# Mutating a minibinder against a Weissella cibaria DUF2479 protein

The target is a DUF2479 domain-containing protein from Weissella cibaria, or possibly one domain of it.

Target sequence: MKYDVISSFSLNGKTEVTLDVAVTDMPTYTAAIDADGNLFKVLRFTFPKTSGIPNASLVLEGIYKGNRIELLN

Starting binder sequence: SMSLEEMLELLYNVLKKIEREYPEVGKIVREAVYAWLRGEPPPKGYEYDPLPEELTPEEAVEAIFFMIHHILKDNGISLQEIIDEVLAEAQ

In silico complex, binder last:
Amino acid sequence: MKYDVISSFSLNGKTEVTLDVAVTDMPTYTAAIDADGNLFKVLRFTFPKTSGIPNASLVLEGIYKGNRIELLN
Amino acid sequence: SMSLEEMLELLYNVLKKIEREYPEVGKIVREAVYAWLRGEPPPKGYEYDPLPEELTPEEAVEAIFFMIHHILKDNGISLQEIIDEVLAEAQ
């Protein structure tokens, strides 16, 4: 499933991405592919905000940059 | 990759810089970080986040940075730019 990335933040060789999808609407994923076809492992979900229904956020192994991402089971 | 001690030093300097440059937002960020470190409920906006059961100390500090990222993003502030400035100033 493909999603728009509304923000990303990288620290210590990991990247948190926030997606244009509600956290309650997103299934579990294990891998991600960027626009160039690079593969990233999904490590976990991060702490979403609770002010309303927050956007989904994931932690990836590696440094992701981009505005669109494909998530895989 | 950073050690736990290096990430904690970065966190301290980042918090100090945020509060210096954005006093109101910086206070919210500091209170959220200290609540988390004390095992208290986070401020409004993070109250319902479950802590992952098996975070290493390094992963726990990373999670604090991710929380700061979200607070700053909601206020139009880039955590990445603040970190980059702190690291540049440490040279």
């Amino acid at each position: 499933m493909k999603y728009d990335v509304i923000s990303s933040f990288s620290l210590n060789g990991k990247t948190e991405v926030t997606l244009d999808v509600a956290v309650t609407d997103m299934p579990t994923y294990t891998a991600a592919i960027d626009a160039d076809g690079n593969l990233f492992k999904v490590l976990r979900f991060t702490f979403p905000k609770t002010s309303g229904i927050p956007n989904a956020s994931l932690v990836l192994e590696g440094i992701y940059k981009g505005n669109r991402i494909e998530l895989l089971n | 990759s950073m050690s736990l001690e290096e990430m904690l030093e970065l966190l301290y300097n980042v918090l100090k810089k945020i509060e210096r440059e954005y006093p109101e937002v910086g206070k919210i960020v500091r209170e959220a970080v200290y609540a988390w470190l004390r095992g208290e409920p986070p401020p409004k906006g993070y109250e319902y986040d479950p802590l992952p059961e098996e975070l290493t100390p390094e992963e726990a500090v990373e999670a604090i940075f991710f929380m700061i990222h979200h607070i700053l993003k909601d206020n139009g502030i880039s955590l990445q730019e603040i970190i980059d400035e702190v690291l540049a100033e440490a040279q």

All structures and outcomes here are computed predictions, and none has been measured.

1. The first mutant changes L to R at position 51 and E to K at position 62 of the starting binder, our initial reference, and the predicted effect on binding is unfavorable. Loop residue L51 has no steady contact, but E62, on helix 3, hydrogen-bonds to target N12 and forms a salt bridge with target K14. The mutant cannot be placed reliably on the target. Repulsion between the lysines is a plausible cause, though the arginine may contribute. The reference stays.

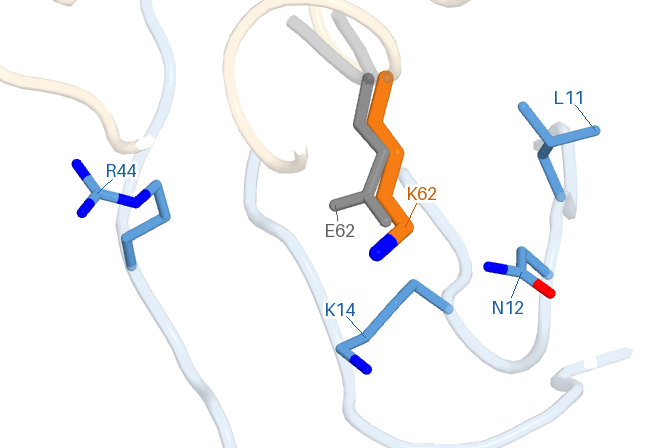
E to K at binder position 62 near target L11, N12, K14 and R44, with the old side chain gray, the new one orange and target residues blue. Here and below, any dashes link polar atoms that lie close in one sampled model; only those that persist from model to model count as bonds in the text.

2. Changing H to N at position 70 is predicted to leave binding about as it is. On helix 3, H70 rests against target E16 and hydrogen-bonds to it. The smaller asparagine gives up the packing but keeps the bond, suggesting that a polar partner for E16 is enough here. The mutation is not kept.

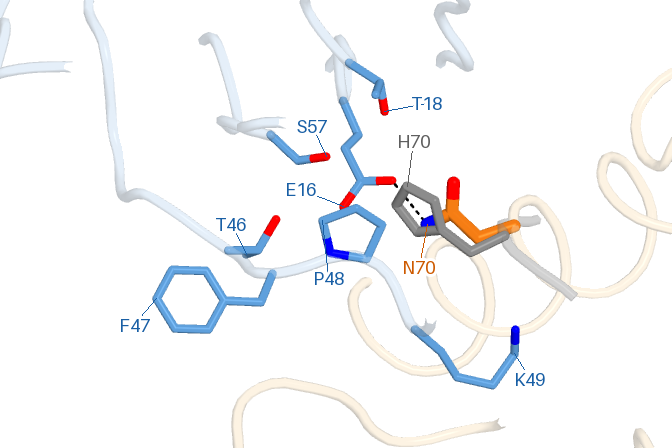
H to N at binder position 70, with target residues including E16, T18 and P48.

3. With L to V at position 51, the modelled interface becomes neither stronger nor weaker. Neither side chain makes lasting contact with the target from this loop, so shortening it probably costs little. The reference is unchanged.

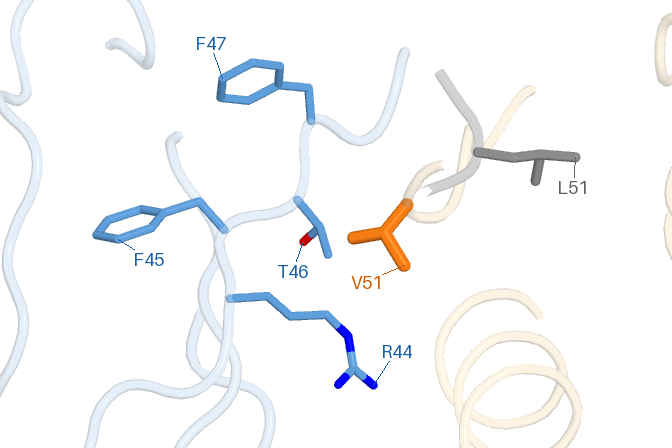
L to V at binder position 51, with target R44, F45, T46 and F47.

4. For predicted binding, G to Q at position 45 is neutral. The loop glycine has no steady partner, and glutamine only grazes target K49, while binder L55 loses its contact with target R44. The added side chain finds little to hold, and glycine stays.

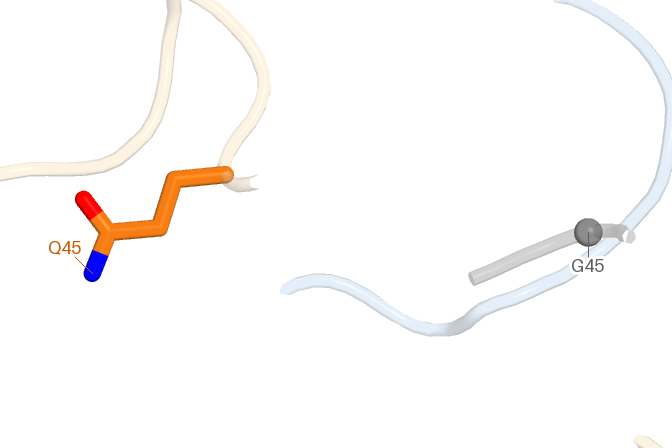
G to Q at binder position 45, with the old binder overlaid on the new pose and no target residue near enough to draw.

5. For L to M at position 79, the computed call is neutral. Both residues lie against target F9 from helix 4, and that aromatic ring seems to accept either hydrophobic side chain. Elsewhere, binder Y46 gains contact with target T50 and binder Q80 loses contact with F9. Leucine is retained.

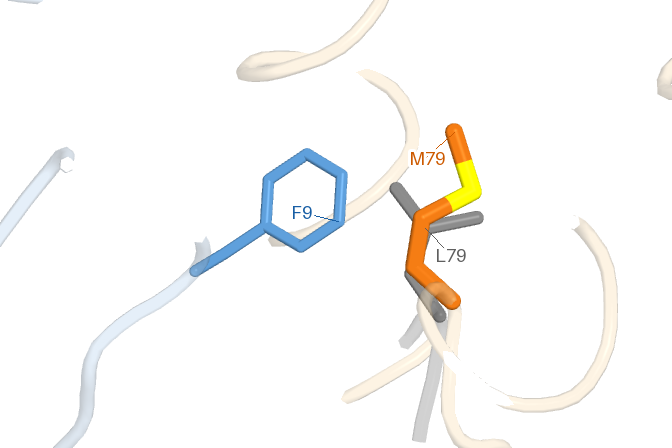
L to M at binder position 79, with target F9.

6. Together, D to L at position 49 and E to H at position 62 are expected to leave binding much the same. Loop position 49 still contacts target F47, while histidine trades the glutamate's links to target N12 and K14 for a hydrogen bond to target E16. The binder shifts: its Y48 and P50 gain contacts around target F47, I53 and P54, as its M2, M7 and L55 lose theirs with target L11, N12 and R44. Gains and losses appear to cancel, and neither mutation is kept.

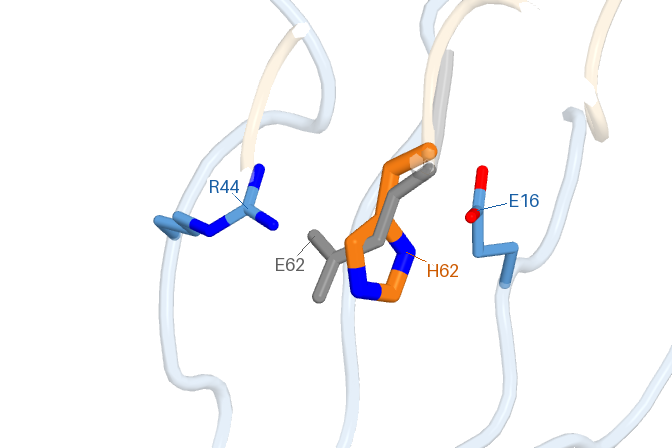
E to H at binder position 62, with target E16 and R44 and the old binder overlaid on the new pose.

7. Under E to Q at position 59, the predicted interface is about as strong as before. This helix 3 glutamate only brushes target K14 and R44, and glutamine still brushes R44, so the charge seems dispensable. Among other small adjustments, binder E62 exchanges its hydrogen bond to target N12 for a salt bridge with R44. The starting binder remains the reference.

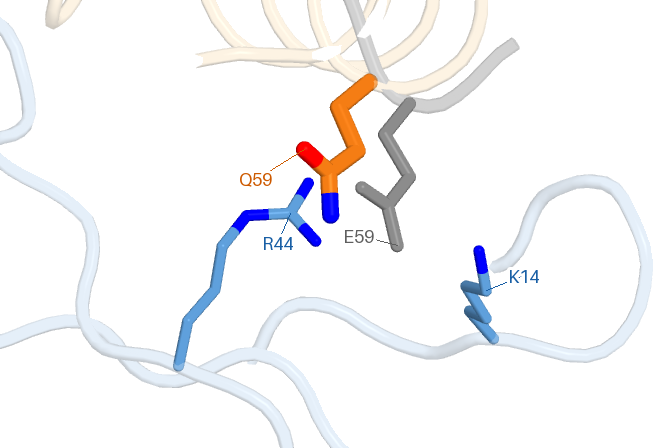
E to Q at binder position 59, with target K14 and R44.

8. For modelled binding, Q to R at position 80 is beneficial. Like glutamine, arginine lies against target F9 from helix 4, but it also hydrogen-bonds to the backbone of target S10. Its long stem can cover the ring while its tip reaches the strand, which probably outweighs the packing lost between binder H70 and target E16 and between binder I83 and F9. This mutant becomes the reference.

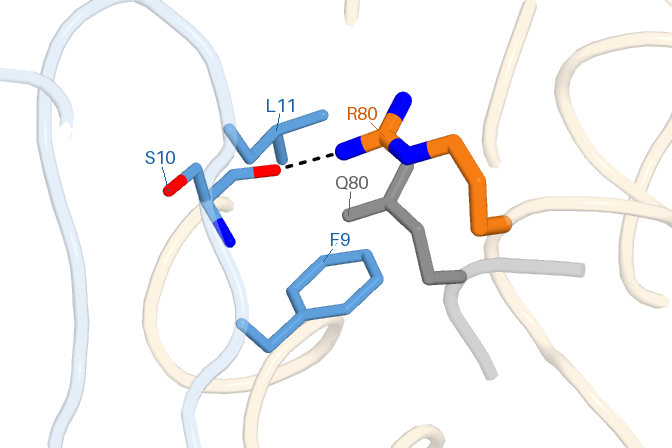
Q to R at binder position 80, with target F9, S10 and L11.

9. The prediction for F to R at position 65 is strongly unfavorable. In the reference, F65 on helix 3 sits against target L11; with arginine, no dependable arrangement of the complex emerges. A charged group is a poor partner for leucine, so the likely cause is a spoiled hydrophobic contact. F65 stays.

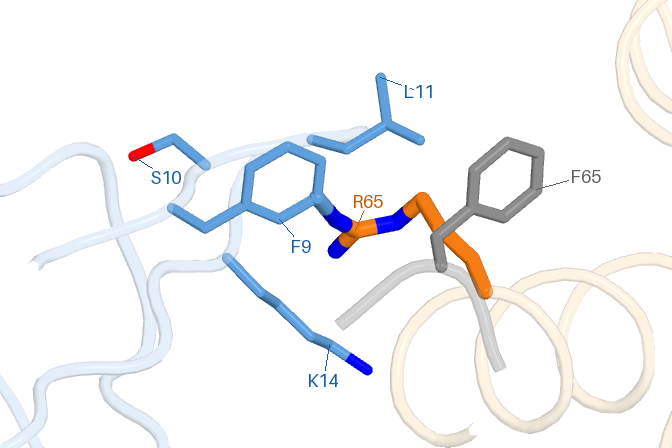
F to R at binder position 65, with target F9, S10, L11 and K14.

10. Changing F to L at position 66 and I to T at position 83 is predicted to weaken binding greatly. F66, on helix 3, spans target F9, E16 and V59, whereas I83, on helix 4, only skims target F9 and L11. The mutant's placement is too uncertain to read contacts from. Both mutations remove nonpolar surface near F9, and their effects cannot be separated. Both are dropped.

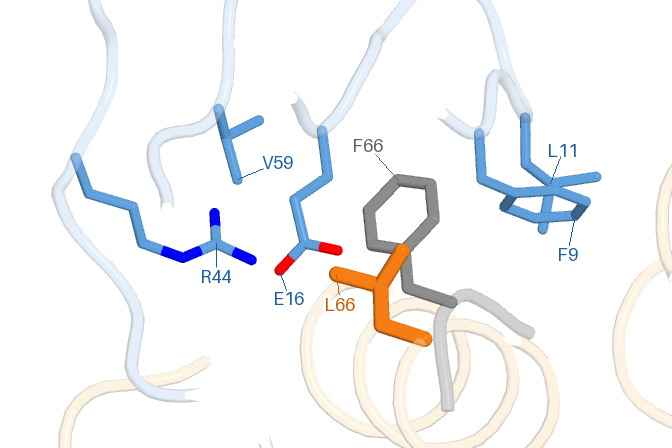
F to L at binder position 66, with target F9, L11, E16, R44 and V59.

11. With E to D at position 53 and F to L at position 66, the computed interface becomes much weaker. Loop position 53 has no steady contact in either form. L66 still meets target F9 and E16 but no longer reaches target V59, and binder R80 slips off F9. Two large losses sharing this leucine point to a need for the larger ring, although it is never tested alone. The reference stands.

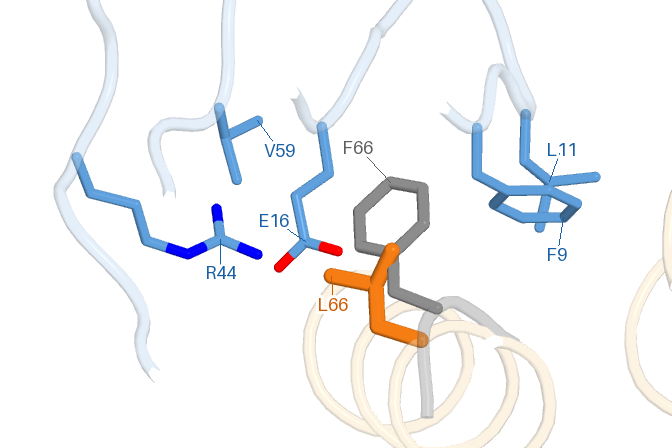
F to L at binder position 66, among target F9, L11, E16, R44 and V59.

12. For expected binding, S to L at position 1 with E to F at position 59 is neutral. Both turn glancing contacts into closer ones: the binder's terminal L1 settles against target N12, and F59 against target R44. However, binder M2, L55 and E62 lose interactions with target L11, R44 and N12, respectively. The new packing may simply replace the old, and neither mutation is carried forward.

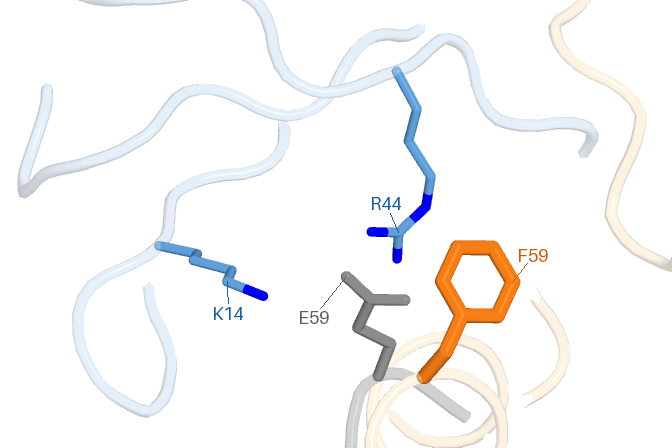
E to F at binder position 59, with target K14 and R44.

13. For E to D at position 47 with R to L at position 80, the computed call is strongly unfavorable. Loop residue E47 forms a salt bridge with target K49, which the shorter aspartate hardly reaches. Leucine at 80 cannot make arginine's hydrogen bond to the target S10 backbone and only grazes target F9. Mutant 8 suggests that losing arginine matters, but the broken salt bridge may share the blame. E47 and R80 stay.

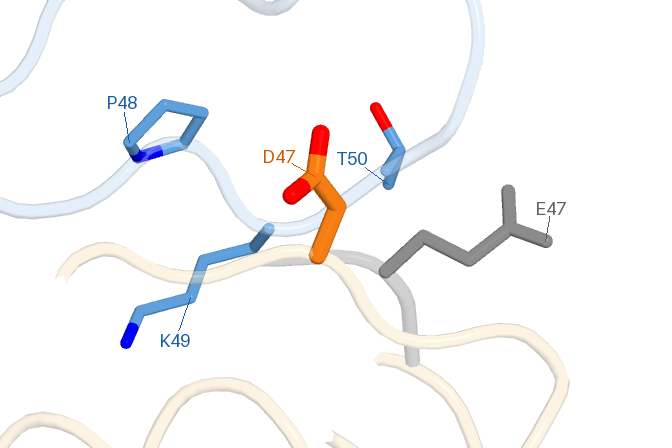
E to D at binder position 47, with target P48, K49 and T50.

14. Changing E to Y at position 62 is predicted to leave binding roughly where it is. Tyrosine gives up the salt bridge with target K14, but lies along target L11, N12 and K14 and hydrogen-bonds to both the side chain and backbone of N12. These contacts apparently compensate, so a negative charge is not essential here. The reference keeps glutamate.

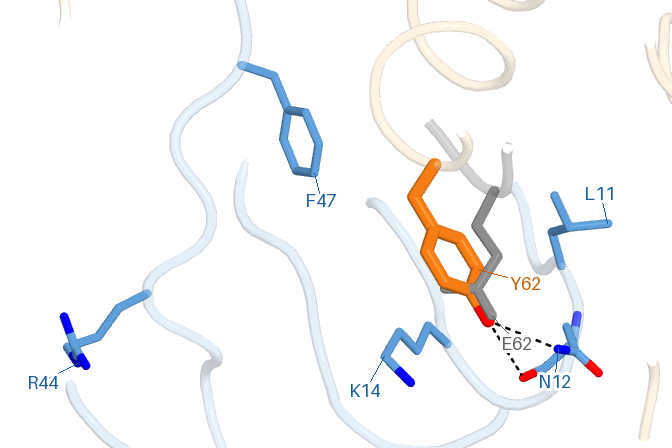
E to Y at binder position 62, with target L11, N12, K14, R44 and F47.

15. Under M to L at position 7, the modelled interface becomes stronger. On helix 1, methionine rests against target N12, whereas leucine makes only light contact with target L11 and N12. Binder M2 also loses its contact with L11, so the contacts do not explain the gain. This mutant becomes the reference, carrying L7 and R80.

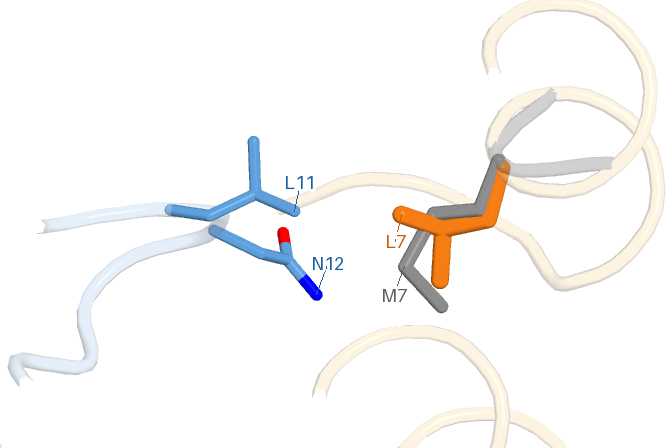
M to L at binder position 7, with target L11 and N12.

16. For predicted binding, D to P at position 49 with V to A at position 86 is beneficial. Proline keeps the loop against target F47 while giving up the salt bridge that D49 makes with target K49 in the reference. Binder E47 loses a backbone hydrogen bond to K49, but binder F66 and H70 gain packing against target K14 and E16, respectively. Proline may stiffen the loop in a useful shape. Position 86, on helix 4, has no steady contact before or after, yet an indirect contribution remains possible. Both mutations join the reference.

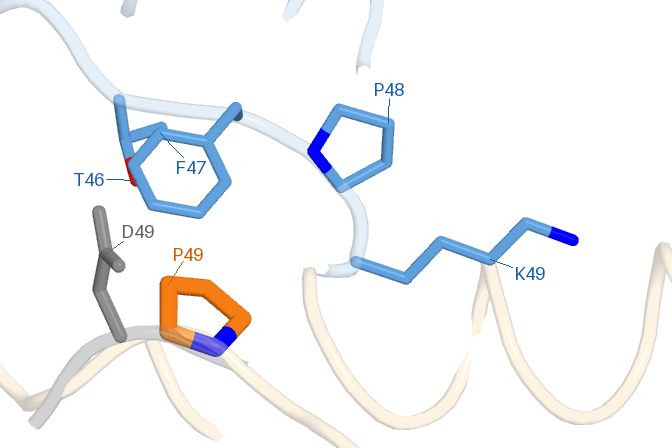
D to P at binder position 49, with target T46, F47, P48 and K49.

17. The prediction for D to K at position 74 is unfavorable. D74, on helix 3, forms a salt bridge with target K49, while lysine finds no lasting partner. Binder H69 also loses its hydrogen bond to target S7, and some packing is rearranged. Reversing the charge probably turns attraction to K49 into repulsion. D74 is retained.

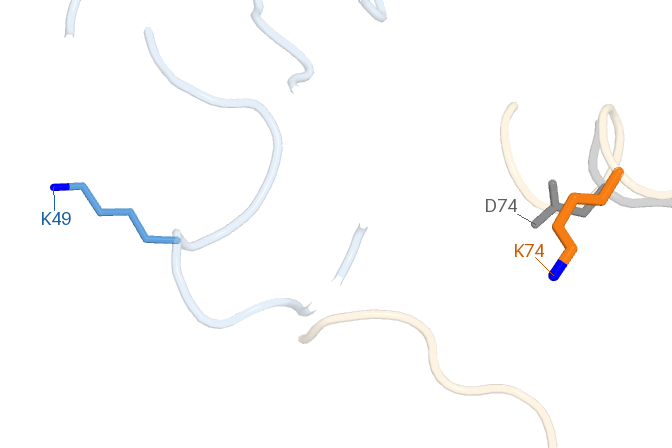
D to K at binder position 74, with target K49.

18. Changing H to I at position 69 is expected to weaken binding greatly. On helix 3, histidine both contacts target F9 and hydrogen-bonds to target S7, and isoleucine preserves only the F9 contact. Binder K73 switches from packing against S7 to hydrogen-bonding with it, evidently without making up the loss. The site seems to favor a flat ring that also offers a polar atom. The reference is unchanged.

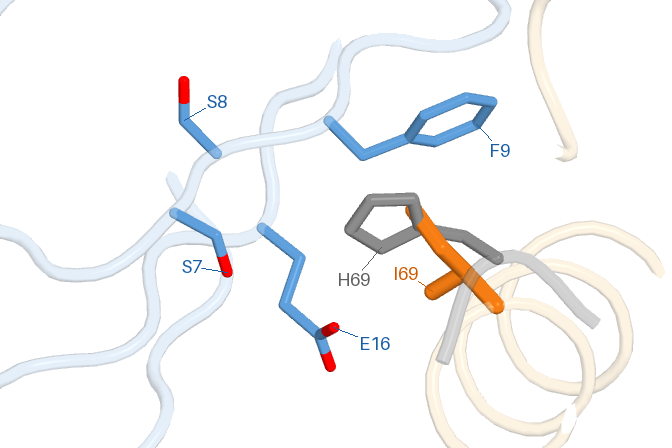
H to I at binder position 69, with target S7, S8, F9 and E16.

The best design overall is mutant 16, which carries M to L at position 7, D to P at position 49, Q to R at position 80 and V to A at position 86. It is predicted to bind far better than the starting binder, and its interface is modelled with confidence.

Final binder sequence: SMSLEELLELLYNVLKKIEREYPEVGKIVREAVYAWLRGEPPPKGYEYPPLPEELTPEEAVEAIFFMIHHILKDNGISLREIIDEALAEAQ

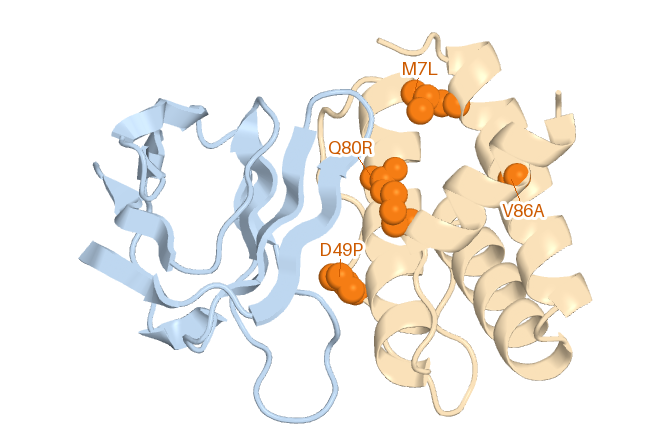
The whole final complex, with the target pale blue, the binder pale orange and the side chains that differ from the start as orange spheres.

Against this target, the predictions favor a binder whose helices 3 and 4 cover the hydrophobic strand residues F9, L11 and V59. On the binder, that means phenylalanine at 65 and probably at 66, with leucine or methionine at 79. Beside them, the preferred side chains combine packing with a hydrogen bond: histidine at 69 for target F9 and S7, and arginine at 80 for F9 and the target S10 backbone.

Around this core, the predictions favor complementary polar partners but allow more choice. Binder position 70 can offer histidine or asparagine to target E16, and position 62 can offer glutamate or tyrosine to target N12 and K14. Aspartate at 74 suits target K49, and glutamate at 47, which ends up bonded to target T50, is probably worth keeping. Leucine at binder position 7 is favored for reasons the contacts do not show, while proline at 49 and alanine at 86 are supported only as a pair.

The mutations tried at binder positions 1, 45, 51 and 59 bring no predicted gain. The changes to avoid, by these predictions, are a charge facing target L11, a lysine facing target K49 or probably K14, a smaller side chain at binder position 66, and purely nonpolar replacements at 69 and probably 80.